A tyrosine on a helical face of the target, with leucines beside it, offers a binder both a ring to lean on and a hydroxyl to hydrogen-bond with. The target is a VF_A0006 family four-cysteine protein from Pseudomonas, possibly just one domain of it, and the design is an 84-residue minibinder.

Target sequence: MSYKVSAICFLVMAFSSGAFADDDEYNACLLQYQKDAKTNLSAYLIEYACRKTYQEGAFLLGKEKAYYECLLKNIPGVENSMAVNQIQNACRRQYLE

Starting binder: DEEDEELDDFLENQFKILKQFGKMAKKAGDKGNEEAFKLFQKMLSVLLELREAKKNGGSPEEIEQLLEKFLILDFEFQEAMFNQ

Predicted complex (target, then binder):
């Protein structure tokens, strides 16, 4: 006796398996950091850093990871958009230059 | 008002910086980096709008929105120029 399995069932399972792990980490990143975004610039840079780290980071260099972590560590809670811009520039100089 | 003076100094410095970036953005556009050139044009437009809003006594909320719009565009311009 043999067990027959529909090819359609295997295709559905294969189709659904590949995307959701990256989305889970990205969503967790947003939930952790966006609650403390105090400016529109902060919200923009936090989403950028979460996306670069967890959705676009398949071959992320160590210095790029450190840059995004610098943004996520230092931008939440900052209430002045010029100060947020200065922090972004400092992270860039420290890790990417 | 100290906040008015800080914004005036910021605007003056940004116009100086954009003059230098304008040369780089035009050269980049001539070489096919049209995204950087378009972002520069948007940055200049927003900076002019911000100066005009301050000159005309725009609300603090209007000033902050324009400033944040400029700073987001500046970040995107840097990305287009230096990650291409």

That tyrosine is the target's Tyr44, and the binder meets it and its neighbours mainly with helix 3. All structures here are computed, and every outcome is a prediction from the modelled interface, with nothing measured. Each round mutates the template, meaning the best design so far.

## Round 1: positions 64 and 68

Suppose someone swaps in E64H+E68V. Is that an upgrade for predicted binding? No, a large downgrade, and the variant has no reliable placement on the target.

In the template, the binder's Glu64 hydrogen-bonds to the target's Ser81, while its Glu68 bonds to the Asn40 side chain and the backbone of Asn40 and Leu41. Valine's side chain cannot hydrogen-bond, so a polar anchor is probably lost, though histidine may share the blame.

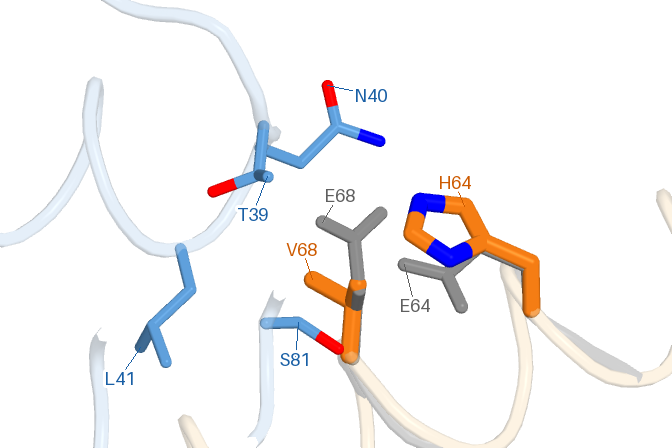
E68V and E64H laid onto the earlier pose near Thr39, Asn40, Leu41 and Ser81, with old side chains gray, new ones orange and target residues blue. In every panel, a dashed line is a polar contact in that particular model; the description keeps to bonds found in a majority of the models.

## Round 2: positions 71 and 78

Tighter or looser binding in the model after L71K+Q78N? Much looser, with no trustworthy pose.

The binder's Leu71 nestles against the target's Leu41, Ser81 and Asn85, and its Gln78 hydrogen-bonds to Arg92. Lysine may put a charge where it is hard to solvate, and the shorter asparagine may fall short of the arginine.

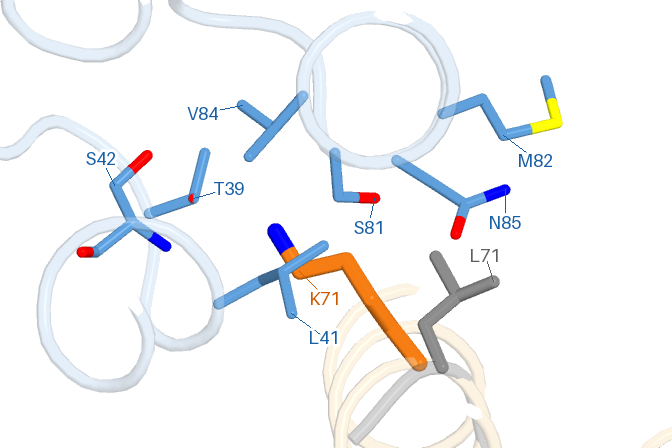
L71K laid onto the earlier pose, near the target's Leu41, Ser81, Met82 and Asn85.

## Round 3: positions 68 and 76

Could you tell me whether E68R+E76A is expected to improve or spoil binding? It spoils it badly, leaving the binder's position uncertain.

Arginine replaces the binder's hydrogen-bond acceptor beside the target's Asn40 with a bulky, positive donor, plausibly a poor match. Alanine also removes the group that lets the binder's Glu76 bond to Tyr44. The starting design remains the template.

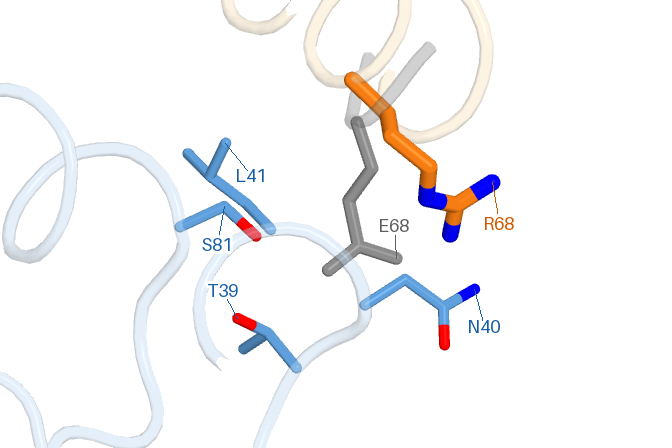
E68R beside the target's Thr39, Asn40, Leu41 and Ser81.

## Round 4: positions 10 and 67

Does F10W+L67E favour predicted binding or disfavour it? It disfavours it.

The binder's Phe10, in helix 1, and Leu67, in helix 3, both rest on the target's Met82. Tryptophan keeps that contact, but glutamate only grazes the methionine, and the binder's Glu64 loses its bond to Ser81. A charge may be unwelcome by this greasy side chain, or the larger ring may crowd it.

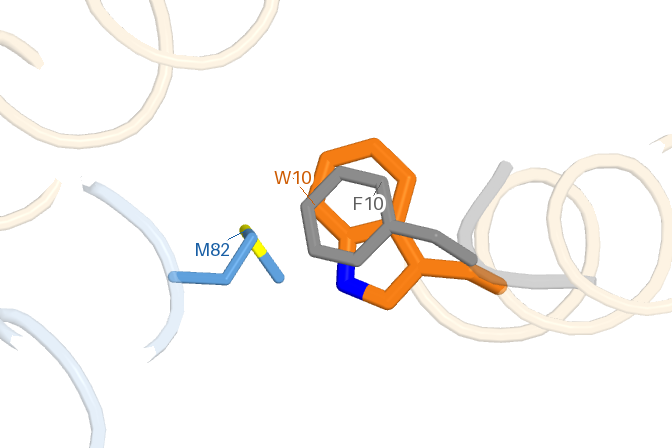
F10W next to the target's Met82.

## Round 5: positions 71 and 76

Weaker or stronger in the prediction: the binder with L71F+E76L? Stronger, and this becomes the template.

The binder's Phe71 keeps leucine's partners and also reaches the target's Met82. Leu76 gives up glutamate's hydrogen bond to Tyr44 but still lies against it. Elsewhere, the binder's Phe75 reaches the target's Tyr67, Gln78 settles against Arg92, and Glu79 bonds to Tyr68. Better nonpolar packing is a likely reason, though neither mutation is tested alone.

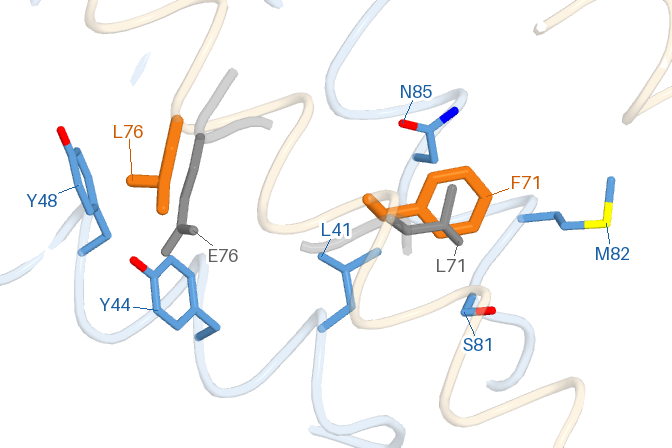
L71F and E76L among the target's Leu41, Tyr44, Tyr48, Ser81, Met82 and Asn85.

## Round 6: positions 72 and 75

Suppose I72M+F75Y goes in. Does the model call that an upgrade? No, a steep downgrade, with no dependable pose.

The binder's Ile72 leans on the target's Tyr44, and Phe75 sits among Tyr44, Leu45, Tyr48, Tyr67 and Gln88. That pocket may lack room or a partner for an added hydroxyl, and flexible methionine may brace Tyr44 less well than branched isoleucine.

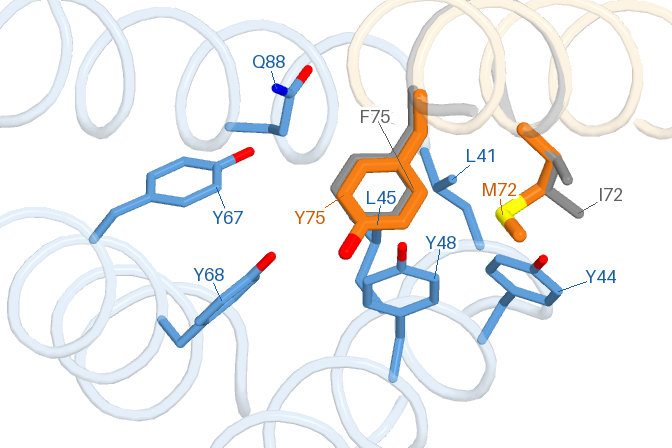
F75Y and I72M laid onto the earlier pose, by the target's Tyr44, Leu45, Tyr48, Tyr67 and Gln88.

## Round 7: positions 82 and 84

Is predicted binding tighter or looser after F82Y+Q84N? Tighter, and both mutations are carried forward.

The binder's Phe82, near the end of helix 3, has no lasting contact. As tyrosine it hydrogen-bonds to the target's Glu64 and packs against that residue and Leu96. Position 84, at the tail, stays free of the target either way, so the new hydroxyl is the likelier explanation.

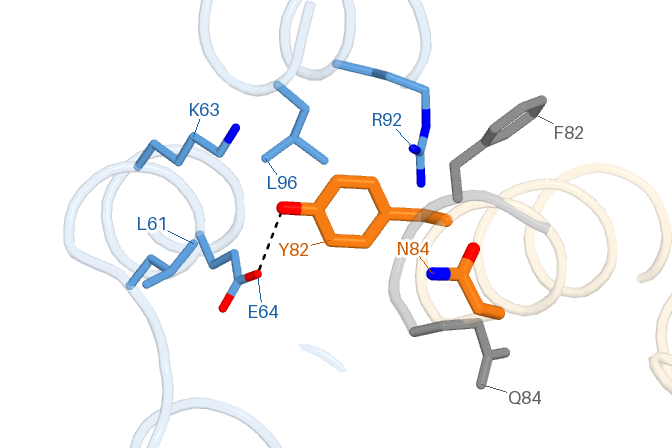
F82Y and Q84N near the target's Leu61, Lys63, Glu64, Arg92 and Leu96.

## Round 8: positions 6 and 33

May I ask whether E6Q+N33Q tends to improve or spoil modelled binding? It tends to spoil it.

Neither binder position, one in helix 1 and one in a loop, steadily touches the target before or after. Yet the binder's Leu76 slips off the target's Tyr44, and its Glu79 loses the bond to Tyr68. The contacts do not show how these remote changes cause that.

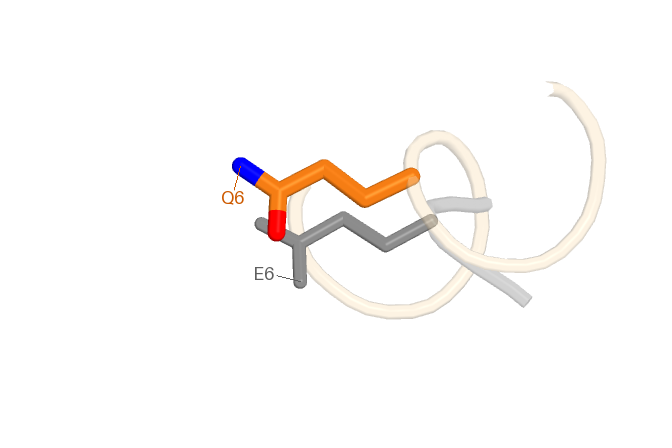
E6Q, with no target residue close enough to draw.

## Round 9: positions 48 and 83

Do the predictions favour L48T+N83V or disfavour it? Neither, it seems, so the template stands.

The binder's position 48, in helix 2, stays clear of the interface. Unlike the asparagine it replaces, Val83 leans on the target's Glu64, and the binder's Glu79 gains packing against Tyr68. Meanwhile the binder's Tyr82 loses its hold on the target's Glu64 and Leu96, so gains and losses may cancel.

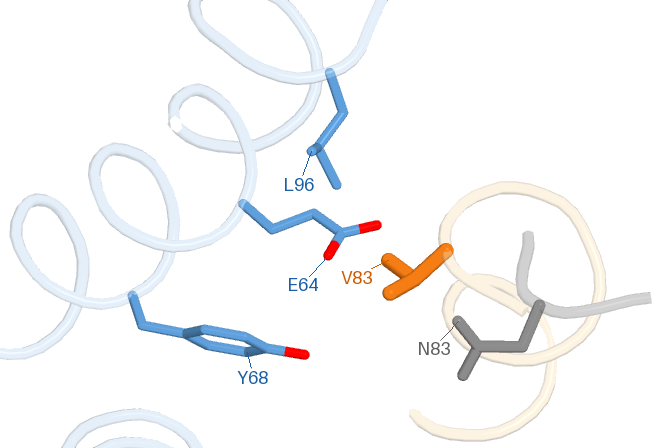
N83V beside the target's Glu64, Tyr68 and Leu96.

## Round 10: positions 20 and 65

Is the binder with Q20R+Q65A computed to be weaker or stronger? Neither, and it is not adopted.

These binder positions, in helices 1 and 3, make no sustained contact with the target in either form. That probably explains why an added charge and a trimmed side chain pass unnoticed.

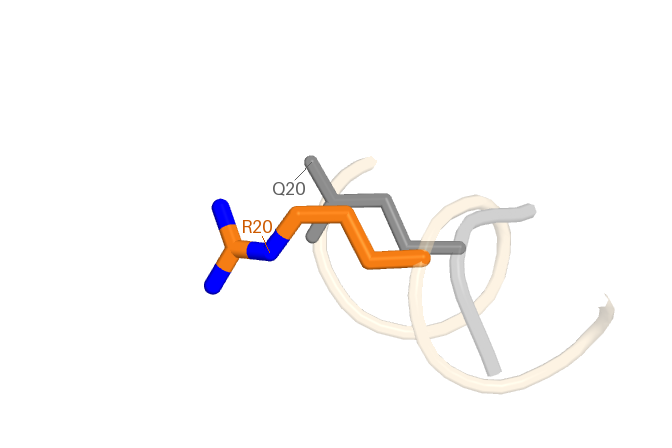
Q20R, with no target residue within drawing range.

## Round 11: positions 64 and 83

Suppose someone tries E64L+N83V. Is an upgrade predicted? No, a downgrade.

Leucine at the binder's position 64 merely brushes the target's Ser81, where glutamate makes a hydrogen bond. The binder's Glu68 gains a bond to Ser81 but lets go of the Asn40 and Leu41 backbone. Val83 again leans on the target's Glu64, which loses its bond to the binder's Tyr82. Since N83V is part of a neutral pair in round 9, suspicion falls on E64L.

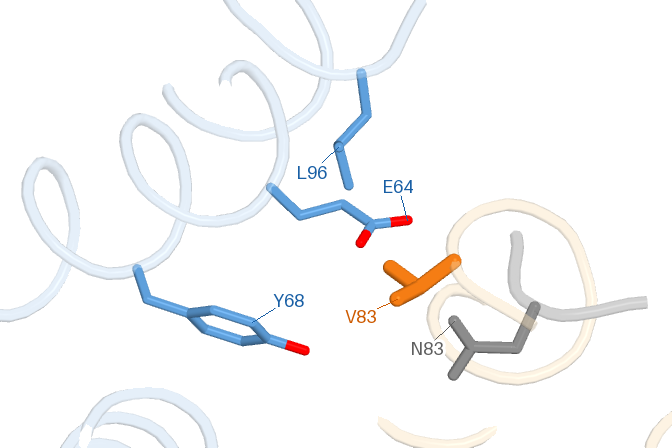
N83V near the target's Glu64, Tyr68 and Leu96, with the old binder laid onto the new pose.

## Round 12: positions 34 and 71

Tighter or looser, by computation, after E34K+F71L? Neither, really, and the template keeps Phe71.

The binder's position 34, in helix 2, is off the interface with either charge. Leu71 loses the target's Met82 but retains Leu41, Ser81 and Asn85, while the binder's Glu68 adds a bond to Ser81. The ring thus looks dispensable, hinting that E76L matters in round 5.

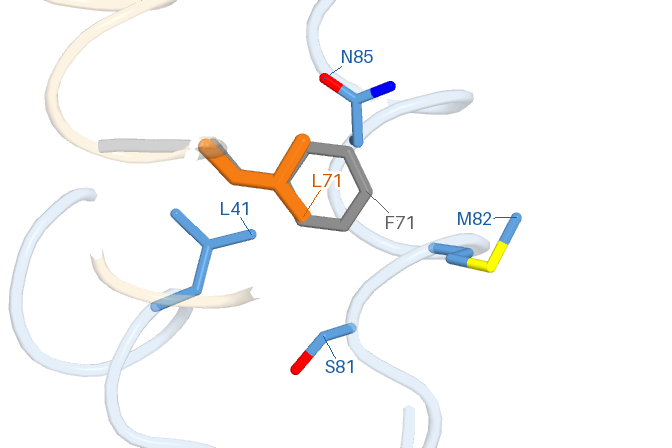
F71L against the target's Leu41, Ser81, Met82 and Asn85.

## Round 13: positions 71 and 76

Would you let me know whether F71M+L76Q improves or spoils predicted binding? It spoils it severely.

The binder's Met71 touches the same target residues as phenylalanine, and Gln76 still meets Tyr44. Farther along, Gln78 stops packing on the target's Arg92, Glu79 loses its bond to Tyr68, and Tyr82 stops packing on Glu64. A more flexible side chain at 71 and a polar one at 76 may seat the helix less firmly.

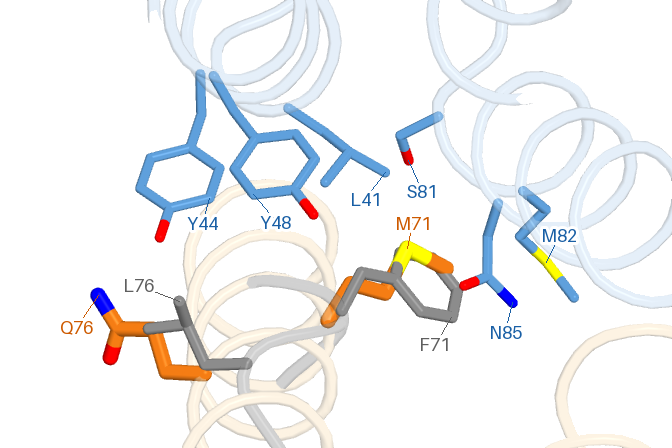
F71M and L76Q among the target's Leu41, Tyr44, Tyr48, Ser81, Met82 and Asn85.

## Round 14: positions 21 and 67

Does F21Y+L67I favour binding in the model or disfavour it? It favours it, giving a new template.

The contacts do not explain this. The binder's position 21, in helix 1, has no stable target partner as either residue. Ile67 gives up leucine's packing on the target's Met82 and just skims Ser81, and the binder's Glu68 loses its bond to the Leu41 backbone. A change in the binder's internal packing is one possibility.

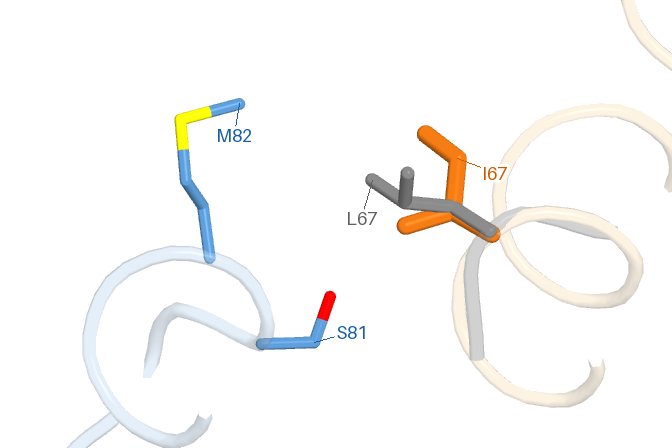
L67I near the target's Ser81 and Met82.

## Round 15: positions 68 and 75

Weaker or stronger, as modelled: the binder with E68S+F75T? Weaker.

The binder's Ser68 trades glutamate's bonds with the target's Asn40 for bonds to the Leu41 backbone and Ser81. Thr75 still touches Tyr44, Leu45 and Tyr48, and now hydrogen-bonds to Gln88. However, the binder's Phe71 leaves Met82, Gln78 stops packing on Arg92, and Glu79 loses its bond to Tyr68. The smaller residues find polar partners but probably fill the space less well.

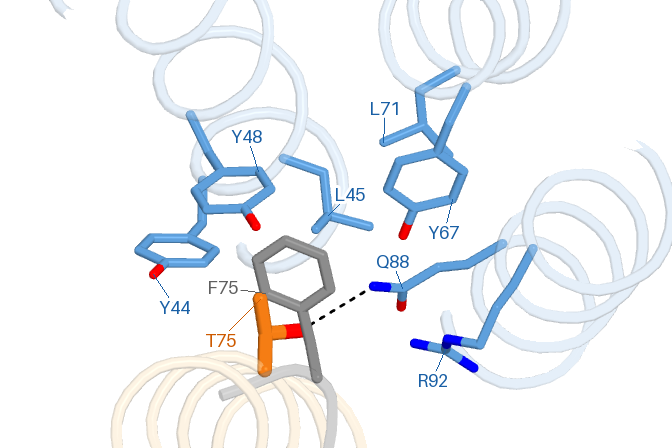
F75T among the target's Tyr44, Leu45, Tyr48, Tyr67, Gln88 and Arg92.

## Round 16: positions 72 and 75

Suppose the binder takes I72L+F75M. Is that a predicted upgrade? No, a large downgrade.

Both new side chains keep their predecessors' target partners, and the binder's Glu79 even gains a salt bridge to the target's Lys52. But Glu79 loses its bond to Tyr68, and the binder's Leu76 comes off Tyr44. Shape seems to matter here beyond greasiness, although the two mutations cannot be separated.

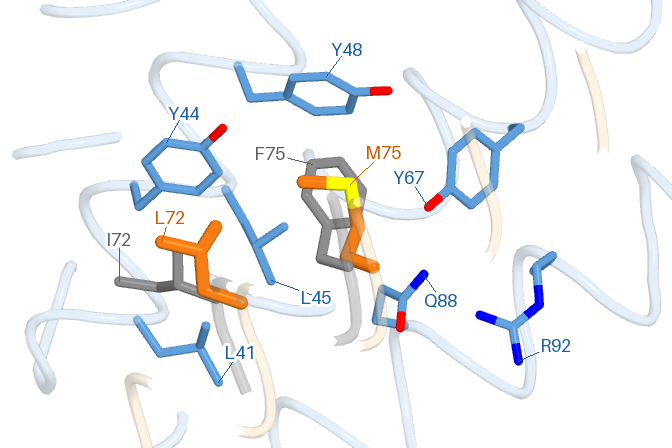
F75M and I72L by the target's Leu41, Tyr44, Leu45, Tyr48 and Gln88.

## Round 17: positions 10 and 82

Should we expect tighter or looser binding after F10E+Y82F? Far looser, so the template stays.

The binder's Glu10 still touches the target's Met82, but presents a charge in place of a nonpolar ring. Without its hydroxyl, the binder's residue 82 loses both the bond to the target's Glu64 and the packing on Glu64 and Leu96. Either change could contribute.

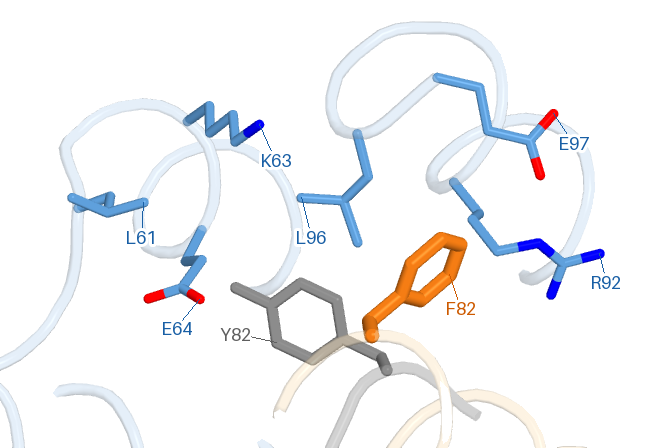
Y82F near the target's Leu61, Lys63, Glu64, Arg92 and Leu96.

## What does this target want from a binder?

The best design is the template from round 14, carrying F21Y+L67I+L71F+E76L+F82Y+Q84N. It has a confidently modelled interface and is predicted to bind far better than the start.

Final binder: DEEDEELDDFLENQFKILKQYGKMAKKAGDKGNEEAFKLFQKMLSVLLELREAKKNGGSPEEIEQLIEKFFILDFLFQEAMYNN

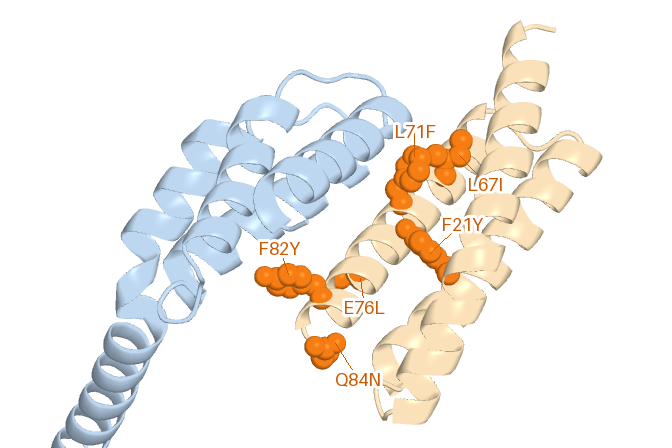
The whole final complex, with the target pale blue, the binder pale orange and side chains that differ from the start as orange spheres.

The predictions favour a helix with a nonpolar middle. The binder's Phe75 fits among the target's Tyr44, Leu45, Tyr48 and Gln88, with Ile72 and Leu76 against Tyr44. Position 71 suits phenylalanine or leucine beside Leu41, and Phe10 covers Met82 from helix 1.

On either side, they favour hydrogen-bonding groups with enough reach. At one end, the binder's Glu64 and Glu68 meet the target's Ser81 and Asn40. At the other, the binder's Gln78 bonds to Gln88, Asn89 and Arg92, its Glu79 bonds to Tyr48 and Tyr68 and forms a salt bridge with Arg92, and its Tyr82 reaches the target's Glu64.

Because mutations come in pairs, the cautions are inferences. The predictions discourage charges at binder positions 10, 67 and 71, replacing the glutamates at 64 and 68, and even conservative swaps of Ile72 and Phe75.